# Redesigning a minibinder against a Spiroplasma amidohydrolase family protein

The target is an amidohydrolase family protein from an unclassified Spiroplasma.

Target sequence: MILKNAKIICEEEVISNGLIEIKDNKIVKITAGHTDQGGYDLQQAIIMPGFIDCHVHGGYGEDTEKGTIASFQKFAQAVPQEGITKYCQAIITGSDDTLTKILTVYQYYMKNYNKGPQARQIGAHLKGPFISHNFKGAHDETLLQEPNIHLLEKWIEASSNNIRIVTYAPEEENGTFTKFLL

Starting binder: MKKPEKVLVIDFTDDGINLYFITSEGIERLYLDADDLNDDDDDDDARELISKRMRKMLEALREDDDD

The predicted pose of the binder on its target:
């Protein structure tokens, strides 16, 4: 597949007019300038990679913090209009039972729904409850707690190993939690 | 003063590619799996369908501002 006559946003440069050749699921060629080759004329549209958002809570009429398949799916279908194509689900401070339920639904979503023409979940970002009070943001301060390996292991298991990012306060622990995160 | 941006966002997945065509009128989406991108199958009906879907996405680029 050739996409031509486009402004191409690359990692370290911008090609003001060029083409991309795609084979399978890979770029095999990027060429600056005009071509007489067949292909799809983009009429100077911008070609760019999708953004990765490591910090998504919800939007588009759905609160993904509800932890339902429908909320995850509606958001994933809507967020590409902002240029986001891969994202981490932010999971804020909650009770053990609430987080366990959300993470259980999340792994089921990752396995069965994270496909097709929608933004792709790449893992959960566990933002609480192990953060310091100085950086709590929208978290409920009454649910904050010291880093706890046992709880994290429980939640990792509930997520089927889909927690990718953990935010924590290293000043609130003795180094054991940091060693567990690798 | 403001010219609408026409953007094709490409997302490479482990099972294919997502094409998101973003204009002032909204978003058009096309998912192409590895078979859709691979010409080895020699399936003229599938290739024609992909070509038709790509042309439909590209119609959003052909605003009639020049006509």
């Amino acid at each position: 597949m050739i996409l031509k006559n486009a402004k191409i946003i690359c990692e370290e440069e911008v090609i003001s007019n060029g083409l991309i050749e795609i084979k399978d699921n890979k770029i095999v060629k990027i060429t600056a300038g005009h071509t007489d080759q067949g292909g799809y004329d983009l009429q100077q549209a911008i070609i760019m990679p999708g953004f990765i958002d490591c910090h998504v809570h919800g939007g588009y009429g759905e609160d993904t913090e509800k932890g339902t398949i429908a909320s995850f799916q509606k958001f994933a279908q809507a967020v590409p209009q902002e240029g986001i194509t891969k994202y981490c689900q932010a999971i804020i401070t909650g009770s053990d039972d609430t987080l366990t339920k959300i993470l259980t639904v999340y792994q089921y979503y990752m396995k069965n729904y994270n496909k097709g023409p929608q933004a792709r979940q790449i893992g959960a970002h566990l933002k609480g409850p192990f953060i310091s009070h100085n950086f709590k943001g929208a978290h409920d301060e009454t649910l904050l707690q010291e880093p706890n390996i046992h709880l994290l292991e429980k939640w990792i298991e509930a997520s089927s190993n889909n927690i990718r990012i953990v935010t924590y306060a290293p000043e609130e622990e003795n180094g054991t939690f940091t060693k567990f995160l690798l | 003063m403001k010219k609408p941006e026409k953007v094709l966002v490409i997302d490479f997945t482990d099972d294919g590619i997502n094409l998101y065509f973003i204009t002032s009128e909204g978003i058009e989406r096309l998912y192409l799996d590895a078979d859709d991108l691979n010409d080895d199958d020699d399936d003229d009906d599938a290739r024609e369908l992909i070509s038709k879907r790509m042309r439909k996405m590209l119609e959003a680029l052909r605003e009639d501002d020049d006509d």

Nothing here is measured experimentally; structures and binding effects alike are computational predictions.

## 1. Positions 9, 37 and 61

Relative to the starting design, our first reference, V to A at position 9, L to R at 37 and L to R at 61 are predicted to strongly disfavor complex formation. The variant has no reliable pose to inspect. Alanine may give up the packing of binder V9 against target M48, and both arginines put charge where leucines were, but the effects cannot be separated.

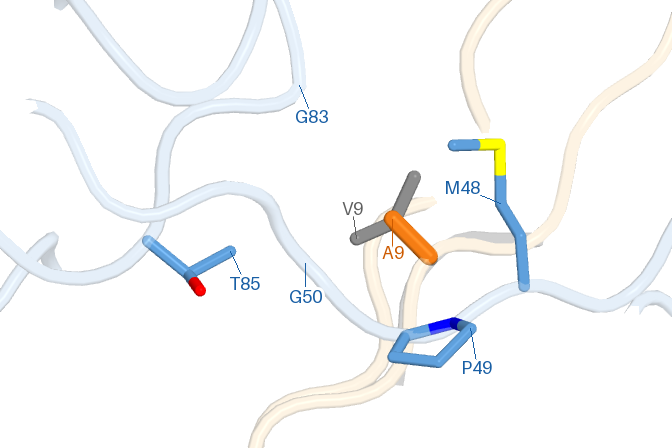
V to A at position 9, with the old side chain gray, the new one orange, and target M48, P49, G50, G83 and T85 blue. The close-ups each come from a single predicted structure, whose polar contacts are dashed; the description keeps to bonds found in a majority of the models.

## 2. Positions 8, 13, 17 and 39

With L to I at position 8, T to L at 13, I to V at 17 and D to E at 39, the variant is predicted to bind tighter than the reference. Binder I8, in the first strand, keeps its backbone hydrogen bonds to target I46 and M48 and adds packing against target A45. The longer loop residue E39 now hydrogen-bonds to target Y40. Either gain could help, and all four mutations carry forward in the new reference.

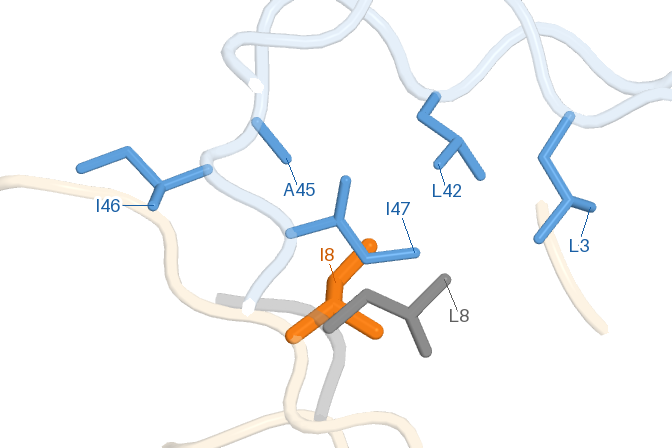
L to I at position 8, beside target L42, A45, I46 and I47.

## 3. Positions 9, 12, 17 and 26

Grafting V to Y at position 9, F to L at 12, V to N at 17 and G to N at 26 onto the reference greatly loosens its predicted grip. Binder F12 lies against target I22 and N25 through I27, with binder V17 alongside. No trustworthy complex emerges for the variant, so the cause stays open.

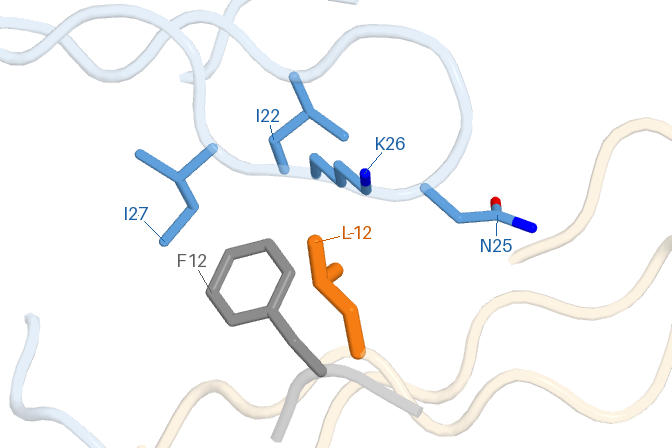
F to L at position 12, with target I22, N25, K26 and I27.

## 4. Positions 5, 10, 13 and 17

E to L at position 5, I to H at 10, L to G at 13 and V to Y at 17 are expected to weaken binding severely. The variant cannot be placed with confidence. Polar histidine may suit target I47 less well than isoleucine does, and glycine may loosen the end of the first strand.

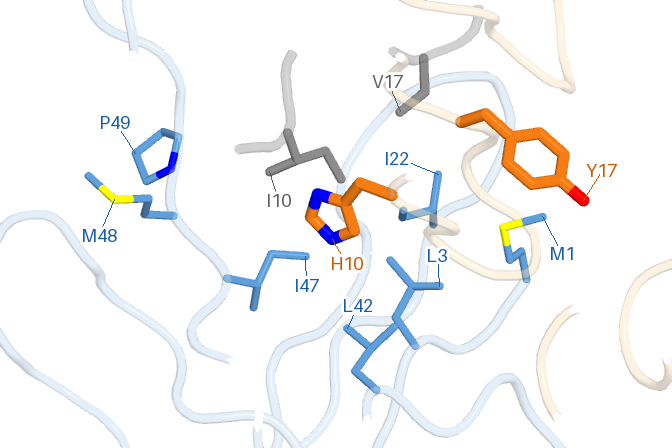
I to H at position 10 and V to Y at 17, laid onto the reference pose near target M1, I22 and I47.

## 5. Positions 12, 18 and 20

F to D at position 12, N to R at 18 and Y to H at 20 seem, in the prediction, to strongly disfavor complex formation. Again the binding mode is unresolved. In the reference, binder N18 and Y20 hydrogen-bond from the second strand to the target backbone at G116 and Q118. Disturbing these bonds, or bringing a carboxylate near target I22 and I27, could be costly.

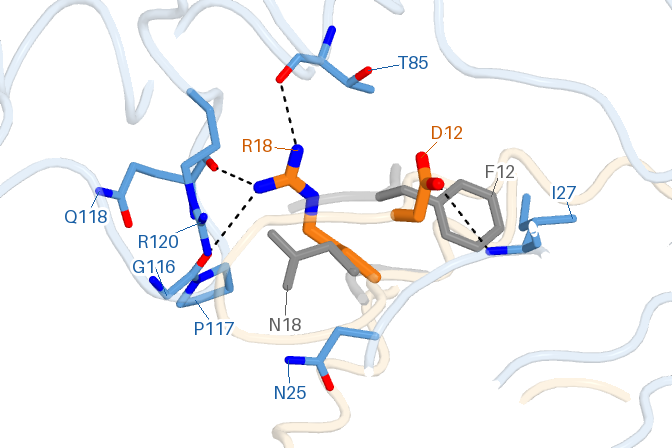
N to R at position 18 and F to D at 12, with target N25, I27, G116 and R120.

## 6. Positions 6, 9 and 47

The variant with K to V at position 6, V to F at 9 and R to A at 47 is predicted to bind about as well as the reference, which stays. Binder F9 reaches target M48, G50, F51 and G83, while A47 nearly lets go of target Y40, so gains and losses may cancel. Binder V6 keeps the backbone pairing with target I46.

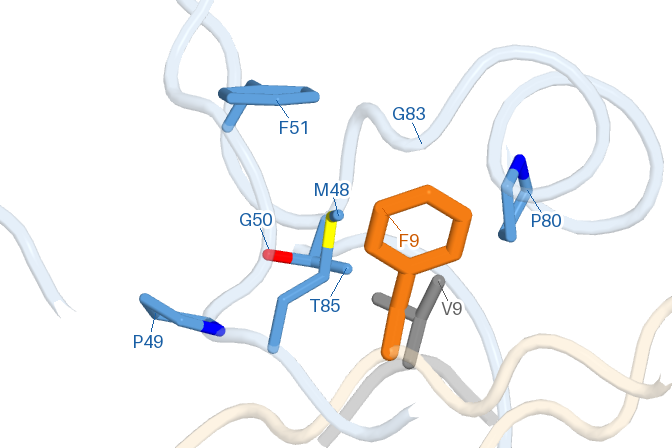
V to F at position 9, among target M48, G50, F51 and G83.

## 7. Positions 13 and 55

Grafting on L to P at position 13 and R to W at 55 leaves the predicted grip essentially unchanged, and neither is kept. Proline preserves the contact with target R120 and the backbone bond to target N25. Tryptophan, on the second helix, only grazes target Q43, as arginine does.

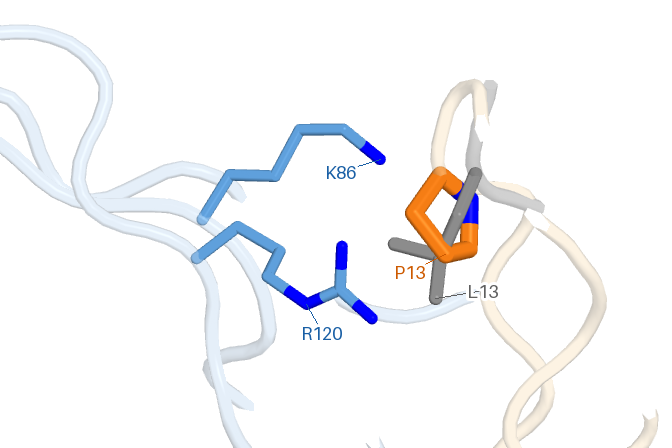
L to P at position 13, near target K86 and R120.

## 8. Positions 10, 12 and 20

I to L at position 10, F to V at 12 and Y to F at 20 are expected to improve binding. Binder L10 retains the strand pairing and its contact with target I47, and now also reaches target I20 and I22, perhaps helped by the smaller V12 nearby. Binder F20 loses the hydroxyl bond to target Q118 but adds contact with target P117. Better nonpolar packing plausibly outweighs several lost hydrogen bonds. This becomes the reference.

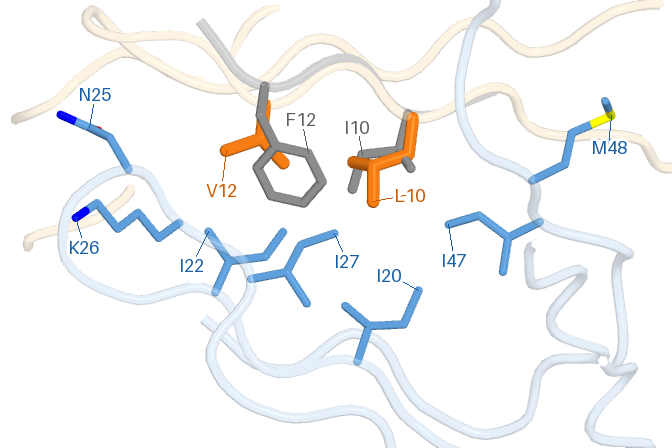
I to L at position 10 and F to V at 12, with target I20, I22, I27 and I47.

## 9. Positions 26, 29 and 54

Relative to the reference, G to A at position 26, R to L at 29 and M to Y at 54 are computed to disfavor the complex strongly. Flexible M54, on the binder's second helix, fits against target L3, Y40 and L42; tyrosine keeps only L42, although it adds a hydrogen bond there. Binder L29 loses the bond to target P117 and the contact with Q77. The poorer helix fit may contribute.

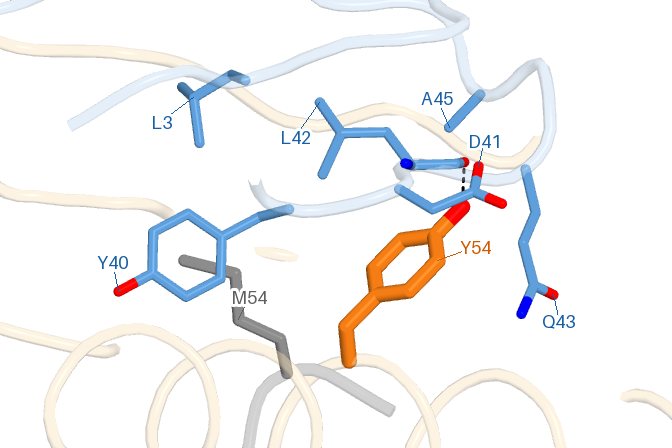
M to Y at position 54, facing target L3, Y40 and L42.

## 10. Positions 16, 32 and 62

With G to S at position 16, L to V at 32 and R to Q at 62, the variant is predicted to bind more weakly. Binder V32 still touches target M1, and Q62 gains a hydrogen bond to target Q43. However, the salt bridge from binder D15 to target R120 disappears, possibly because replacing the adjacent glycine strains the turn.

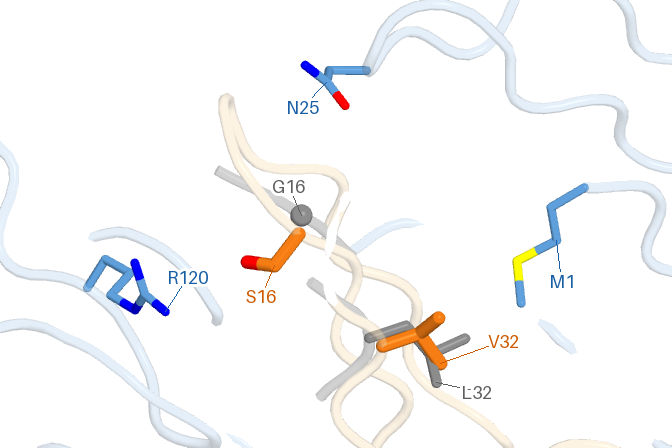
L to V at position 32 and G to S at 16, with target M1, N25 and R120.

## 11. Positions 15, 29 and 39

Adding D to Y at position 15, R to Y at 29 and E to F at 39 loosens the modelled grip. Binder Y15 offers target R120 a hydrogen bond in place of a salt bridge, and F39 rests against target Y40 without hydrogen-bonding to it. The aromatic rings apparently fail to repay the polar interactions they displace.

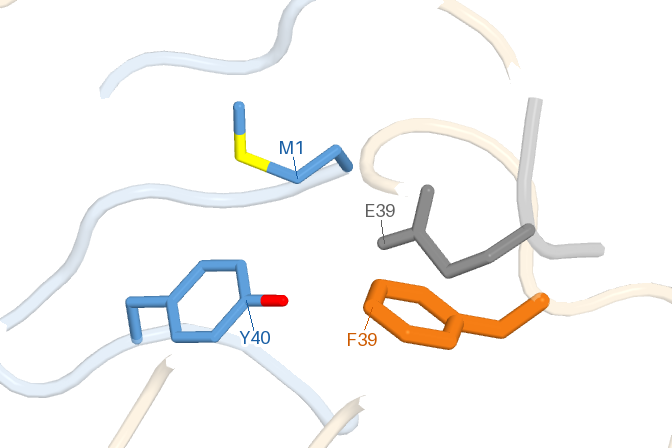
E to F at position 39, near target M1 and Y40.

## 12. Positions 5, 8, 10 and 29

E to L at position 5, I to F at 8, L to F at 10 and R to N at 29 are expected to weaken binding greatly. The strand pairing survives, and binder F10 trades target I22 for I27, M48 and P49, so the contacts alone do not explain the drop. Two rings on the same face of the strand may overcrowd it.

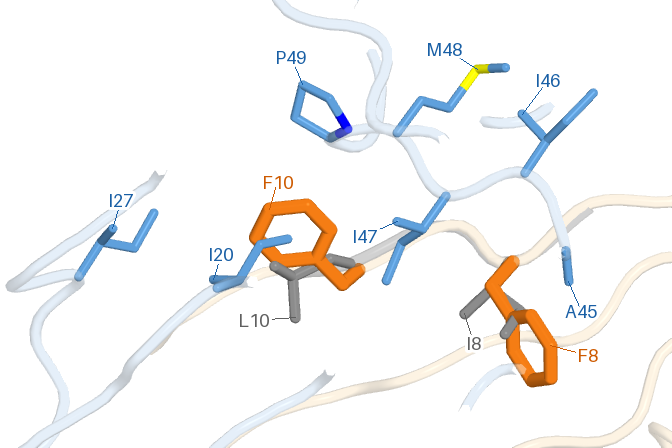
L to F at position 10 and I to F at 8, with target I20, I27, A45 and I47.

## 13. Positions 12, 39, 51 and 58

V to S at position 12, E to D at 39, S to V at 51 and L to D at 58 leave predicted complex formation about the same, so the reference stands. Binder S12 exchanges packing for hydrogen bonds to target N25 and K86. These may offset the contacts with target Y40 and L42 lost at the other positions.

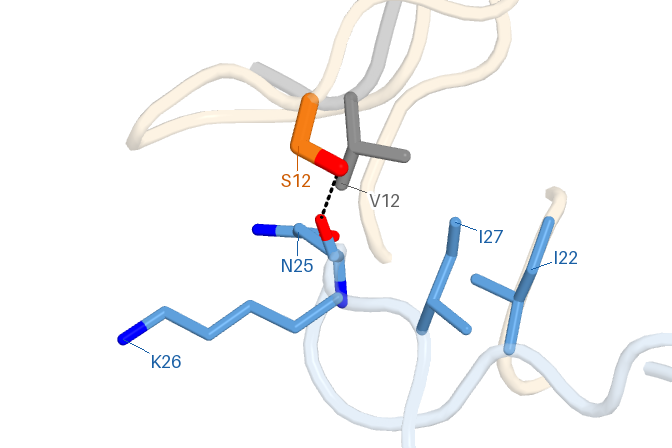
V to S at position 12, beside target I22, N25, K26 and I27.

## 14. Positions 10, 15, 17 and 20

The variant carrying L to G at position 10, D to G at 15, V to L at 17 and F to Y at 20 is predicted to bind more weakly than the reference. Binder G10 loses both the hydrophobic packing and the backbone bonds to target M48 and G50, the salt bridge to target R120 goes, and the pose shifts. Restoring the bond from binder Y20 to target Q118 apparently cannot compensate.

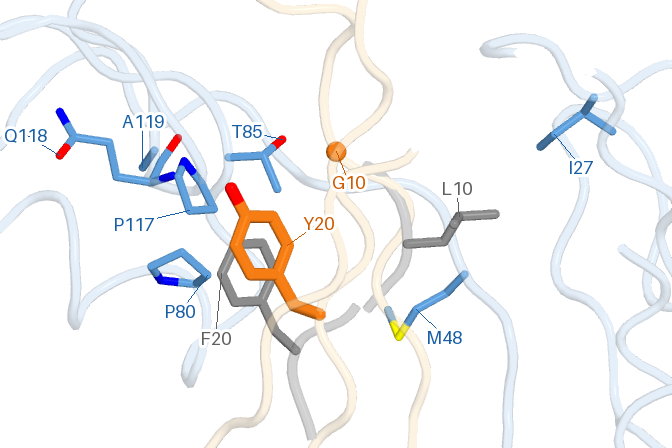
F to Y at position 20 and L to G at 10, with target M48, P80, T85 and Q118.

## 15. Positions 17, 22 and 29

Grafting V to F at position 17, I to M at 22 and R to Q at 29 onto the reference sharply loosens its predicted grip. Binder F17 reaches target M1, but V12 comes away from target I22, N25 and K26, suggesting that the ring wedges this edge open. Binder M22 also loses target Q81, and Q29 no longer hydrogen-bonds to target P117.

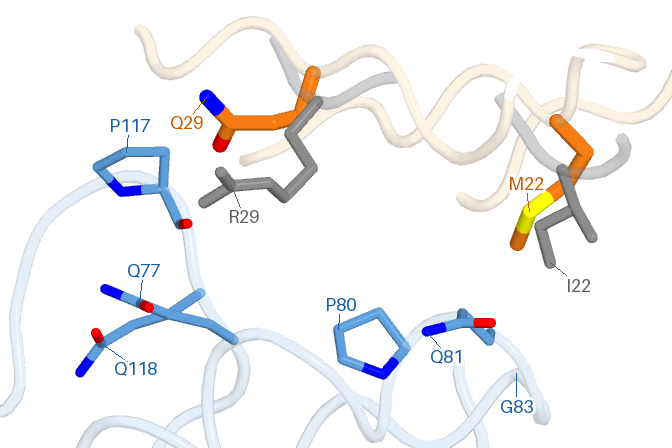
R to Q at position 29 and I to M at 22, near target Q77, P80, Q81 and P117.

## 16. Positions 22 and 29

I to V at position 22 and R to P at 29 are expected to leave binding much as it is, and are not kept. Binder V22 still meets target Q81, while P29 touches target P117 without the hydrogen bond. Arginine therefore looks dispensable, which cautions against blaming its loss for the earlier setbacks.

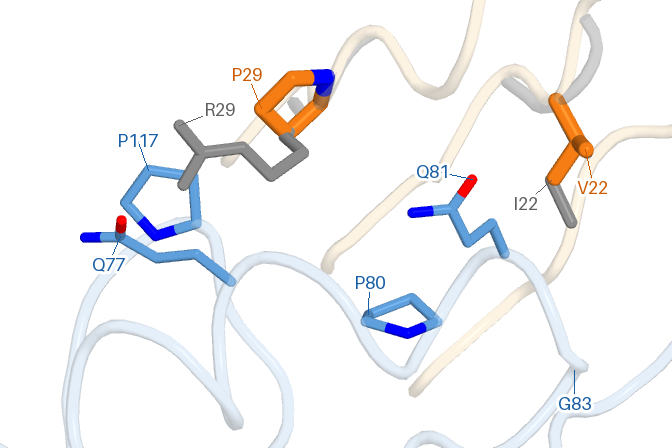
R to P at position 29 and I to V at 22, with target Q77, Q81 and P117.

## 17. Positions 51 and 58

Relative to the reference, S to Q at position 51 and L to I at 58 are predicted to favor complex formation. Both sit on the second helix. The longer Q51 keeps contact with target Y40 and hydrogen-bonds to the backbone of target D41, while I58 adds target A45 to L42 and Q43. Together they probably seat the helix better, and both are kept.

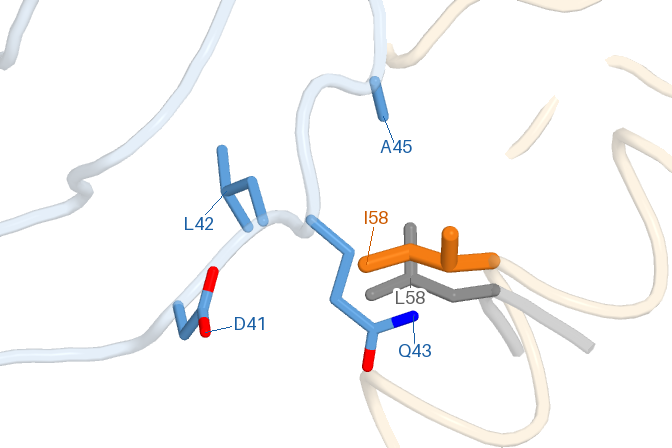
L to I at position 58, beside target D41, L42, Q43 and A45.

## The final design and what the target wants

Step 17 gives the best design, combining the mutations of steps 2, 8 and 17, and it is predicted to bind far better than the start, with a confidently modelled interface.

Final binder: MKKPEKVIVLDVLDDGVNLFFITSEGIERLYLDADDLNEDDDDDDARELIQKRMRKMIEALREDDDD

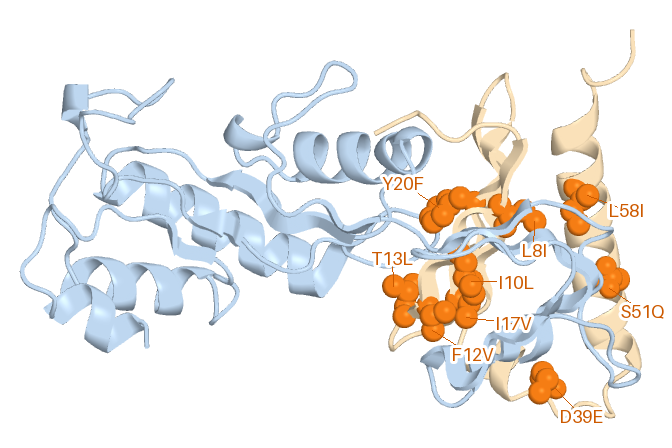
The final complex, with the target pale blue, the binder pale orange, and side chains that differ from the start as orange spheres.

The predictions favor a binder strand paired with the backbone of target I46, M48 and G50, carrying medium aliphatic side chains: I8 against target L42, A45 and I47, and L10 against target I20, I22 and I47. Compact residues suit binder positions 12 and 17, and F20 covers target P80, T85 and P117. Acidic binder residues D11 and D15 pair with target K86 and R120. On the second helix, the favored combination is Q51, M54 and I58, lying along target Y40 to A45.

Binder positions 13, 29 and 55 tolerate at least some substitution. The predictions argue against aromatic residues at 8, 10 or 17, glycine at 10, tyrosine at 54, and changes that break the D15 salt bridge. Each of these comes bundled with other mutations, so the individual preferences remain inferences.